# Designing a minibinder against the GajA/Old nuclease/RecF-like AAA domain-containing protein from Cyanophyceae

Target sequence: MEKIEIKEFAGIKDITIEVKQINILIGPQASGKSIIAKLLYYFKNFIFEIMDAAEELKSVRDLNKEYQQKFKDYFPPSSWGNRNFSIRYYLNLDSIEISRKKPRLKLKHLT

Starting binder, a 66-residue minibinder: MSRERRKWQRFPFRIEVEDEDGGTITLVLNASVYVEGMTEEERERIRERLREVARALLEAAAEALQ

Structure prediction before any mutation:
Amino acid sequence: MEKIEIKEFAGIKDITIEVKQINILIGPQASGKSIIAKLLYYFKNFIFEIMDAAEELKSVRDLNKEYQQKFKDYFPPSSWGNRNFSIRYYLNLDSIEISRKKPRLKLKHLT
Amino acid sequence: MSRERRKWQRFPFRIEVEDEDGGTITLVLNASVYVEGMTEEERERIRERLREVARALLEAAAEALQ
């Protein structure tokens, strides 16, 4: 089972996609410029890299540098601005969510 | 009488970093690892390593968002 949920990211308000029989469809679309295909590719590789790094003596600093650059290449900074967002990816029993919460101004009526 | 599968162990993580504006960037990871035959010490090393790698990747995303 493979599923992705995207909220408030890269011009996407709220979408949930369940990926079914998609190895053929992902292949051609993964070479395209669709934001959804890029997110699926990024998060799937993210899970594999975490598992691979846990089993091997791989430098976490090299992973940080590589994935920082991949993120910038796939998702220009203007695509996420200063908004809250969440992206949640599911692959079988595994899941990963990355989200941003901006600080909320405390209204004076709370104090 | 637990029927928990000793072949697989789930490792949940929730890691936060602050961004420059005082907001937070959060990673929530649920990772399932095949641990058959591993000792408790080996499982703990896996947990620590998964946390270390997850934090490094979250920090990469946080830096890219700047």
């Amino acid at each position: 089972m493979e599923k992705i949920e995207i909220k408030e990211f890269a011009g996407i308000k709220d979408i949930t996609i369940e990926v079914k029989q998609i190895n053929i469809l992902i292949g051609p679309q993964a070479s395209g410029k669709s934001i959804i295909a890029k997110l699926l590719y990024y998060f799937k590789n993210f899970i594999f890299e975490i598992m691979d790094a846990a089993e091997e003596l791989k430098s976490v600093r090299d992973l940080n540098k590589e994935y920082q650059q991949k993120f910038k290449d796939y998702f220009p900074p203007s695509s996420w601005g200063n908004r809250n967002f969440s992206i949640r990816y599911y692959l079988n029993l595994d899941s990963i969510e990355i989200s941003r919460k901006k600080p909320r101004l405390k209204l004076k009526h709370l104090t | 009488m637990s029927r928990e599968r000793r072949k697989w162990q789930r490792f949940p993580f929730r890691i936060e970093v602050e961004d420059e504006d005082g907001g937070t960037i959060t990673l929530v990871l649920n990772a399932s690892v095949y641990v058959e035959g591993m000792t408790e010490e080996e499982r703990e090393r896996i947990r620590e390593r998964l946390r270390e790698v997850a934090r490094a990747l979250l920090e990469a995303a946080a830096e890219a968002l700047q």

Everything here is computed, not measured: the structures are models, and each effect comes from comparing how well a structure prediction model rates the interface with and without the change, so real binding remains unknown.

## Strand 2 and the first half of helix 2

With the starting design as the baseline, G22W/V53I is predicted to lower affinity for the target by a wide margin. Binder Gly22 opens strand 2 and only grazes target Pro103, while binder Val53, on helix 2, packs against target Ile50 and Ala53. In the mutant, neither Trp22 nor Ile53 can be placed on the target with any confidence, so there are no new contacts to interpret. A tryptophan is a very large replacement for a glycine and may not fit, but this pair can't tell you which mutation does the damage. The starting design remains the working design.

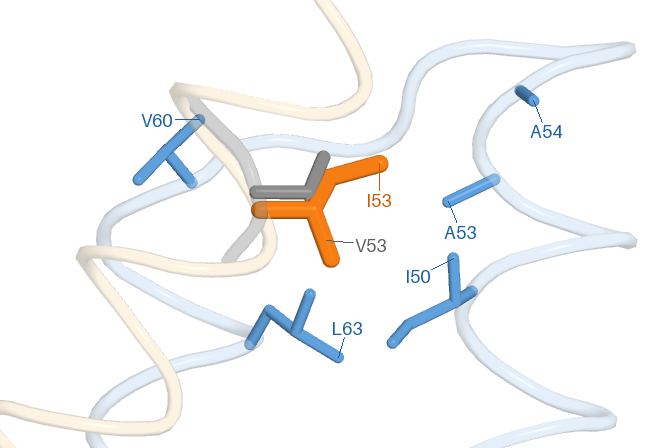
V53I beside target residues Ile50, Ala53, Ala54, Val60 and Leu63, with the old side chain in gray, the new one in orange and the target in blue. Throughout, dashed lines are the polar contacts of just the one model drawn; the discussion ignores those that don't recur across predictions.

With T24I/N30D, binding is predicted to weaken. Both residues are on strand 2 of the binder, where their backbones pair with the target: Thr24 with Lys101, Asn30 with Ser95. Those backbone hydrogen bonds survive both mutations. What disappears is the extra hydrogen bond from the Asn30 side chain to target Ser95, and a new salt bridge from binder Asp19 to target Arg100 doesn't make up the difference. Aspartate also brings a negative charge close to target Asp94, which may be unwelcome. The two mutations aren't separated, so the blame stays shared, and neither is kept.

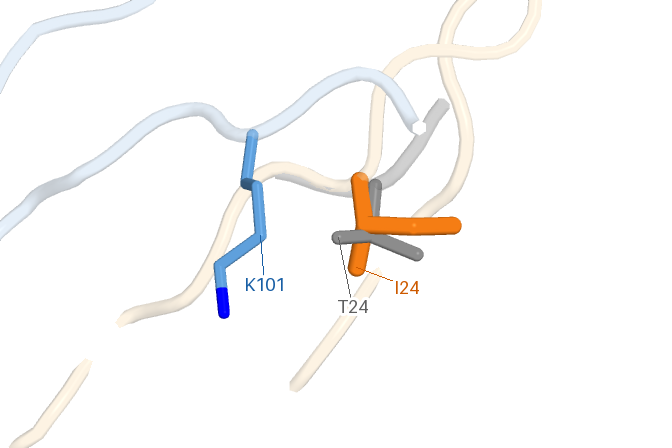
T24I on strand 2 of the binder, beside target Lys101.

Next, I25S. Predicted outcome: a large loss of affinity. Ile25 is also on strand 2, and its side chain lies against target Arg100. With serine there, the model no longer gives a trustworthy placement for the residue. This is a single mutation, so the effect belongs to position 25. The likely reason is that serine is small and polar, and can't offer the greasy surface that isoleucine lays along the arginine. The working design keeps Ile25.

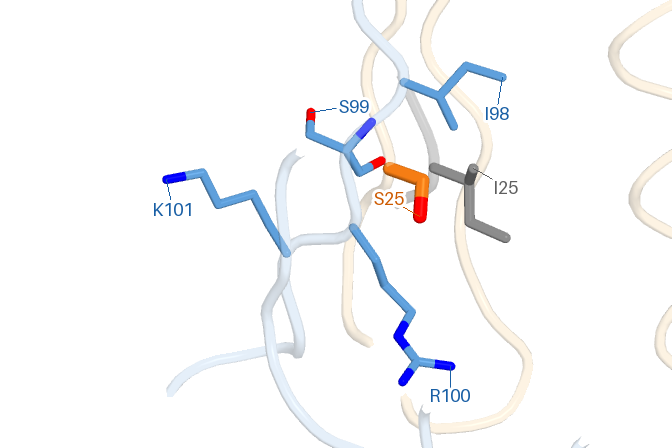
I25S laid onto the earlier design's pose, near target residues Ile98, Ser99, Arg100 and Lys101.

With V53I on its own, the binder likely ranks below the working design. This time the new side chain is placed clearly. Val53 touches target Ile50 and Ala53; Ile53 keeps Ile50, gives up Ala53, and reaches Phe46, Val60 and Leu63. Elsewhere, binder Arg49 gains packing on target Leu57 and the backbone of binder Leu65 gains a hydrogen bond to Arg100, while binder Leu27 loses its packing on Phe46. On paper that is more contact, not less, so the contacts alone don't explain the drop. Perhaps the bulkier side chain fits less comfortably here. Val53 stays.

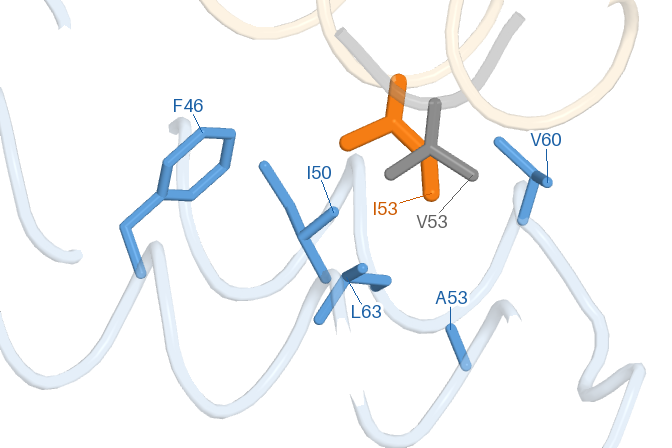
V53I on helix 2 of the binder, with target residues Phe46, Ile50, Ala53, Val60 and Leu63.

## Strand 2 paired with helix 2

With the same design as the baseline, S32N/A60G is predicted to raise affinity for the target by a wide margin. Ser32 is near the end of strand 2 and bonds to target Asp94 through both its backbone and its side chain. Asn32 keeps both of those and adds a side-chain hydrogen bond to the backbone of target Leu93, plus packing on Leu93. On helix 2, Ala60 packs on target Asn64, Tyr67 and Gln68; Gly60 has no side chain to do that and merely skims Asn64 and Gln68. Asparagine's longer polar side chain plausibly helps, since it can reach a second partner, but the mutations arrive together and the gain can't be divided between them. Both are carried forward, and this mutant becomes the working design.

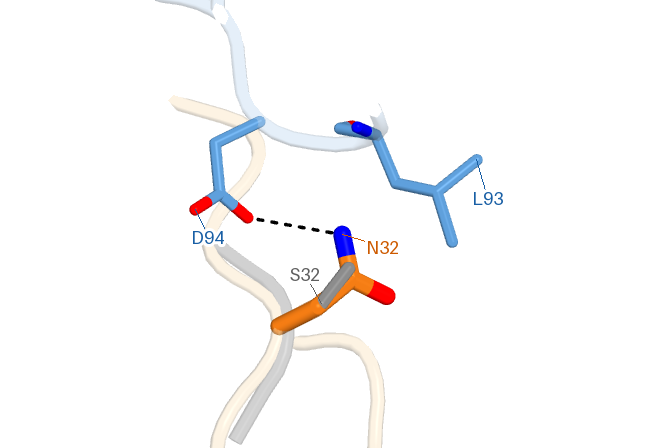
S32N near the end of strand 2, beside target Leu93 and Asp94.

With T24V/E52K, binding is predicted to weaken. Val24 keeps the backbone hydrogen bond to target Lys101 that Thr24 makes. On helix 2, Glu52 packs on target Val60, whereas Lys52 finds no stable partner. The mutant does collect new polar contacts: binder Asp19 with Arg100, binder Arg45 with target Glu56, and the backbone of binder Asp21 with Lys102. Against that, Arg49 loses packing on target Ala54 and Ala56 loses packing on Val60. Thinner packing around Val60 is a reasonable suspect, though the pair leaves each mutation's share open. Thr24 and Glu52 stay.

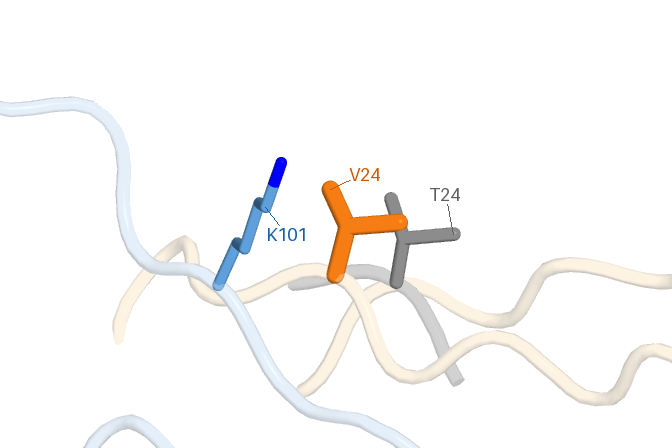
T24V on strand 2 of the binder, beside target Lys101.

Now G23E/V28S. Predicted outcome: a large loss of affinity. Gly23 sits at the start of strand 2, just brushing target Lys101, Lys102 and Pro103. Glu23 does what its charge suggests, forming a salt bridge with target Arg100 and packing on Lys102 and Pro103. Further along the strand, Ser28 keeps the backbone hydrogen bond that Val28 makes with target Glu97. Nothing in these contacts accounts for so large a drop. Valine to serine does trade a greasy side chain for a small polar one, which may cost something, but the pair doesn't show that. The working design keeps Gly23 and Val28.

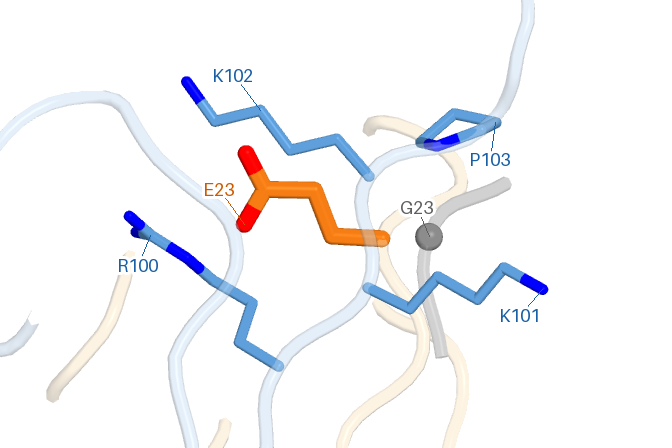
G23E at the start of strand 2, with target residues Arg100, Lys101, Lys102 and Pro103.

With T26S/E52Y, the binder likely ranks below the working design. Position 26 is mid-strand, and its backbone bonds to target Ser99 with either threonine or serine. Position 52 packs on target Val60 with either glutamate or tyrosine. Binder Asp21 even picks up packing on target Lys102. So the direct contacts are essentially preserved and the predicted loss goes unexplained; preserved contacts are no guarantee of a preserved ranking. Neither mutation is kept.

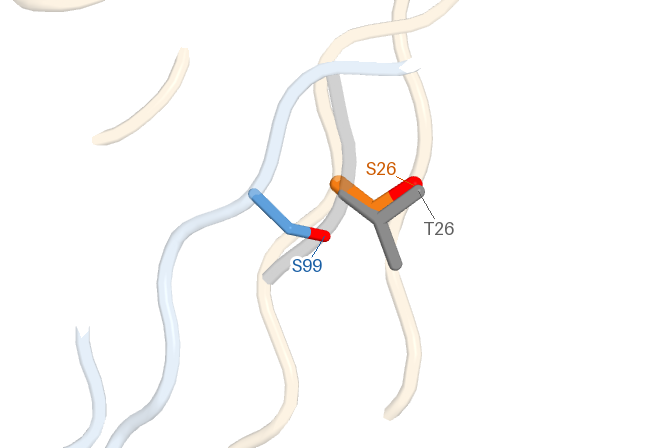
T26S in the middle of strand 2, beside target Ser99.

With the working design as the baseline, A31K/R49L is predicted to lower affinity for the target. Ala31, on strand 2, packs on target Met51. Lys31 keeps that, adds Ile47, and forms a salt bridge with target Asp94. On helix 2, Arg49 packs on target Ala54, while Leu49 turns to Phe46, Ile50, Val60, Leu63 and Asn64. The whole binder shifts on the target as this happens. Binder Leu27 swaps Phe46 and Ile96 for Ile98, and the Asn32 side chain loses its hydrogen bond to Asp94. One possible reading is that Lys31 competes with Asn32 for the same aspartate. With two mutations and a moved pose, that stays tentative, and Ala31 and Arg49 remain.

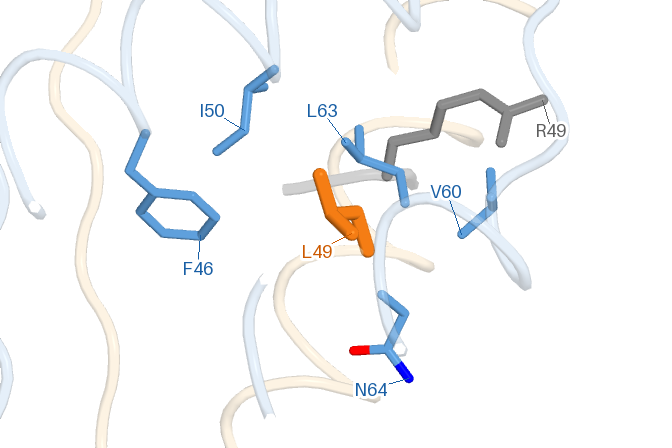
R49L with the old binder laid onto the new pose, near target residues Phe46, Ile50, Val60, Leu63 and Asn64.

## Along helix 2

With A54P/G60N, binding is predicted to weaken severely. Ala54 is in the middle of helix 2 and only just reaches target Ile50; Gly60 lies further along, skimming target Asn64 and Gln68. In the mutant neither Pro54 nor Asn60 has a reliable position on the target. Proline is a poor fit inside a helix because it can't make the usual backbone hydrogen bond, so a disturbed helix is a sensible guess. Still, Asn60 is present too, and this mutant doesn't separate them. Ala54 and Gly60 stay.

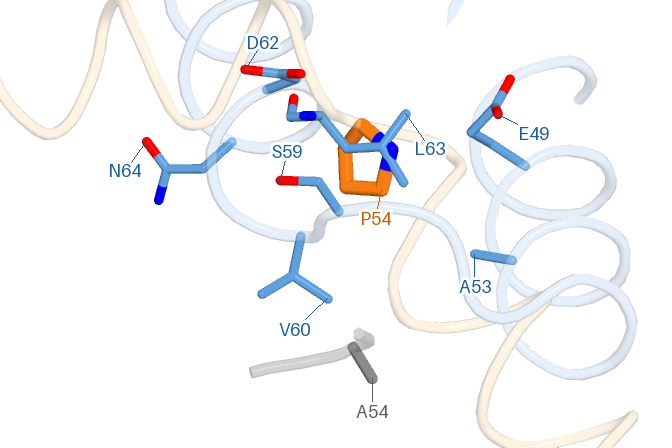
A54P laid onto the earlier design's pose, near target residues Glu49, Ala53, Ser59, Val60, Asp62, Leu63 and Asn64.

On to L57I. Predicted outcome: loss of affinity. Leu57 is at the center of the helix 2 contact, packing on target Phe46, Ile50, Leu63 and Tyr67. Ile57 holds on to Phe46 and Tyr67 but lets go of Ile50 and Leu63. Small gains appear nearby: binder Leu27 on Ile98, Val53 on Leu63, Ala64 on Gln68. The two side chains are equally greasy and differ only in where they branch, so shape is the likely issue. Leu57 is retained.

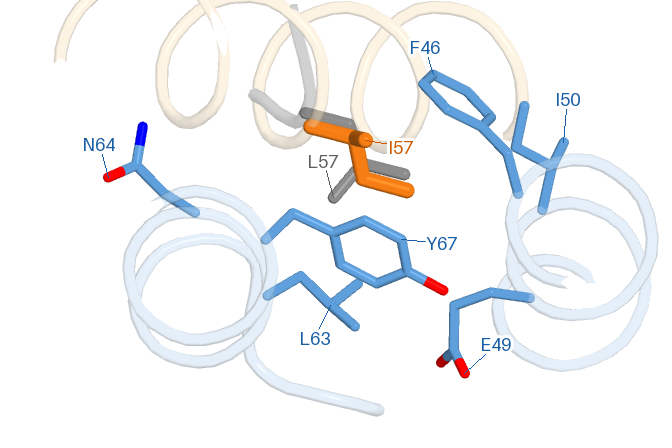
L57I on helix 2, with target residues Phe46, Glu49, Ile50, Leu63, Asn64 and Tyr67.

With L57F, the binder likely ranks below the working design. Phe57 also gives up target Ile50 and Leu63, keeps Phe46 and Tyr67, and reaches Tyr42, Ile96 and Ile98 instead. Binder Leu27 gains Ile98 and Val53 gains Leu63, while the backbone of Ala56 loses its hydrogen bond to target Asn64. The bigger aromatic ring finds plenty of greasy company, yet the prediction still falls, perhaps because its size disturbs the neighboring helix contacts. Leu57 stays once more.

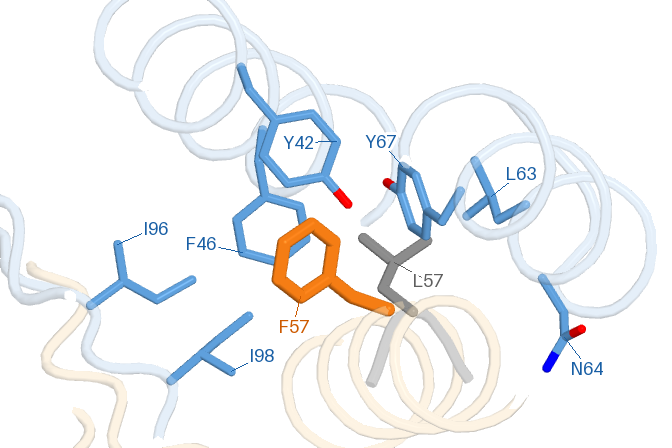
L57F on helix 2, with target residues Tyr42, Phe46, Leu63, Asn64, Tyr67, Ile96 and Ile98.

## Strand 2 at Ile25

With the working design as the baseline, I25H is predicted to lower affinity for the target by a wide margin. His25 still packs on target Arg100, just as Ile25 does, so the contact survives while the prediction collapses. Histidine is polar, as is the serine tried here earlier, and both bring large predicted losses. That fits the idea that this spot wants a purely greasy side chain. Ile25 remains.

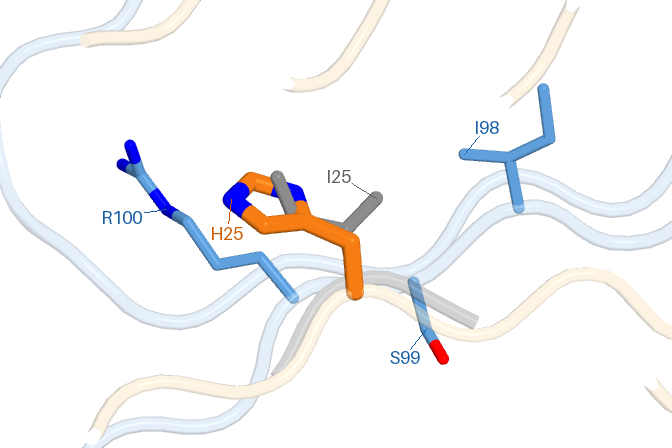
I25H on strand 2 of the binder, with target residues Ile98, Ser99 and Arg100.

## The second half of helix 2

With L58V, binding is predicted to weaken. Leu58 is at the edge of the contact, lightly touching target Phe46, and Val58 does much the same. The changes show up around it: binder Leu27 loses Phe46, binder Leu50 loses target Ile50, and Ala64 gains Gln68. Valine is the smaller side chain, so the effect may come from neighbors settling differently, not from a lost direct contact. Leu58 stays.

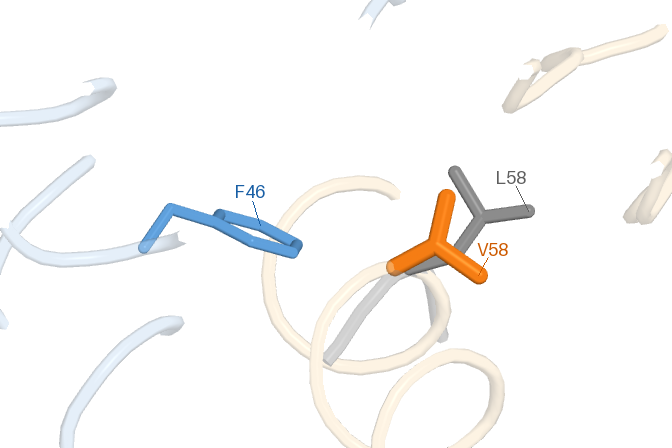
L58V on helix 2 of the binder, beside target Phe46.

Then G60N by itself. Predicted outcome: a large loss of affinity. Unlike Gly60, Asn60 packs properly on target Gln68. The neighbors pay for it: Ala56 loses both its packing on Val60 and its backbone hydrogen bond to Asn64, and Glu63 loses its packing on Gln68. The likely inference is crowding, with asparagine taking up room that the helix needs to sit close. Gly60 is kept.

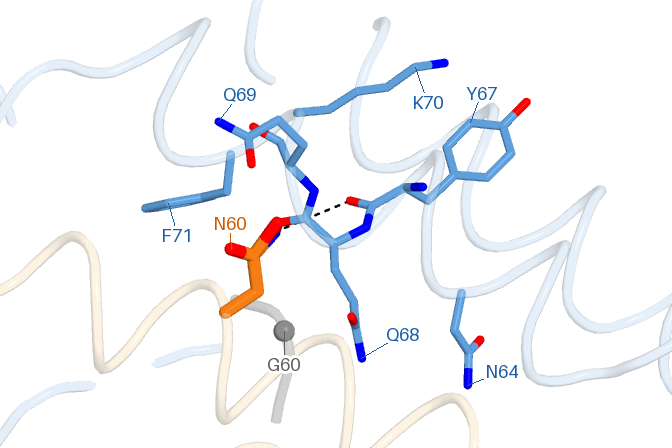
G60N on helix 2, with target residues Asn64, Tyr67, Gln68, Gln69, Lys70 and Phe71.

With A61V, the binder likely ranks above the working design. Ala61, one residue along, has only a faint contact with target Tyr42. Val61 packs on Tyr42, Phe71 and Ile98. A slightly larger greasy side chain facing two aromatic residues and an isoleucine is a natural match, and as a single mutation it earns this plain predicted gain alone. A61V is carried forward, and the working design now holds S32N, A60G and A61V.

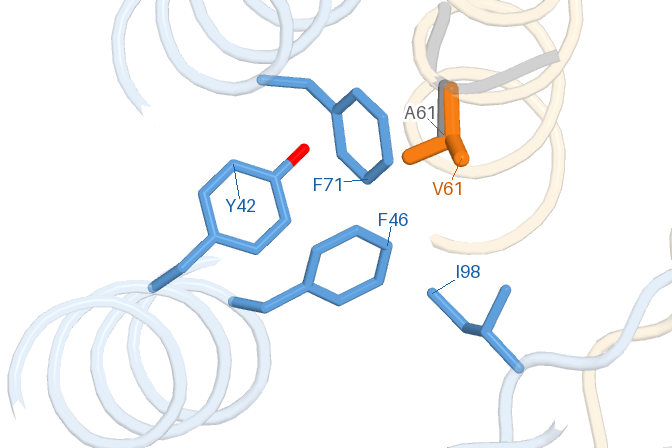
A61V on helix 2, with target residues Tyr42, Phe46, Phe71 and Ile98.

With this updated design as the baseline, I46L/L57F is predicted to keep affinity for the target about level. Ile46, early in helix 2, grazes target Ala54; Leu46 packs on Met51 instead. Phe57 again trades Ile50 and Leu63 for Tyr42, Ile96 and Ile98, this time with Phe43 as well. Binder Leu27 moves from Phe46 to Ile98, Leu29 from Ile50 to Phe46, and Val33 gains Met51, while the Arg49 side chain loses its hydrogen bond to the backbone of Ala53. Gains and losses may roughly cancel. Whether Phe57 is better tolerated because of Leu46 or because of Val61 can't be told from this. Neither mutation is adopted.

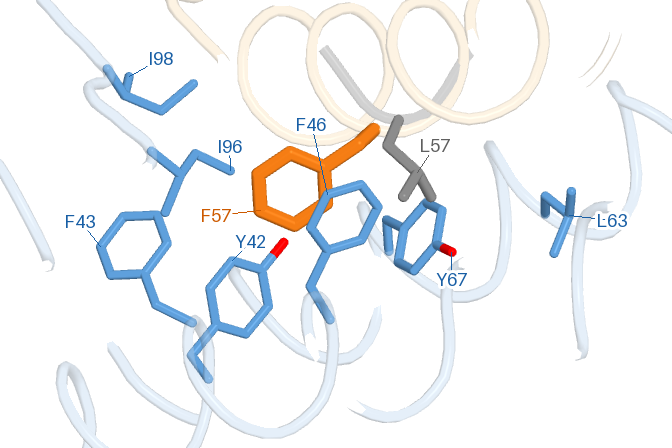
L57F in the design carrying A61V, with target residues Tyr42, Phe43, Phe46, Leu63, Tyr67, Ile96 and Ile98.

With L65M, binding is predicted to hold steady. Leu65, near the end of helix 2, packs on target Phe71, Trp80 and Phe85. Met65 keeps all three and adds Arg100. Meanwhile Ala64 gains Gln68, binder Asp19 loses its salt bridge with Lys102, and Val61 loses Ile98. Both side chains are greasy and similar in size, which fits the flat result. Leu65 stays.

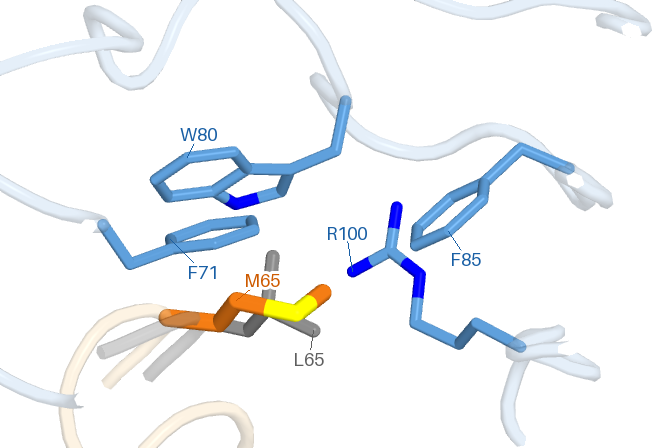
L65M near the end of helix 2, with target residues Phe71, Trp80, Phe85 and Arg100.

The overall best is therefore the starting design plus S32N, A60G and A61V, predicted to bind far better than the start.

Final design: MSRERRKWQRFPFRIEVEDEDGGTITLVLNANVYVEGMTEEERERIRERLREVARALLEGVAEALQ

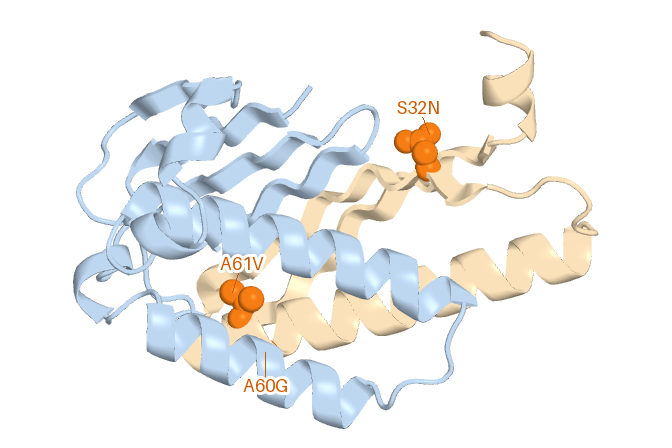
The whole final complex, with the target in pale blue, the binder in pale orange, and the side chains that differ from the start as orange spheres.

## What this target wants from a binder

The predictions favor a strand whose backbone pairs with target residues Asp94 to Lys101, backed by a helix that lays greasy side chains over Tyr42, Phe46, Ile50, Leu63, Tyr67 and Phe71. The pairing isn't enough by itself, since several mutants keep it and still fall.

On the strand, position 25 needs a greasy side chain against Arg100; serine and histidine both cost a lot. Position 32 looks good as asparagine, which reaches Leu93 and Asp94, though its gain came together with A60G. Acidic residues at 19 and 21 suit Lys102 in the final model, but extra salt bridges didn't rescue weaker mutants.

On the helix, leucine is the safest choice at 57: isoleucine is worse, and phenylalanine is worse alone and only level alongside I46L in the later design. Valine beats isoleucine at 53, and leucine beats valine at 58. Position 61 rewards valine over alanine, and 65 accepts leucine or methionine. Keep 60 small: asparagine is clearly unfavorable there, while glycine against alanine was never tested alone.

Treat the remaining advice as provisional, because those mutations were only tried in pairs. Avoid proline at 54 and tryptophan at 22, and keep Arg49 and Glu52, where every replacement tried sat in a weaker mutant. Above all, don't just count contacts: here, more of them often came with a worse prediction.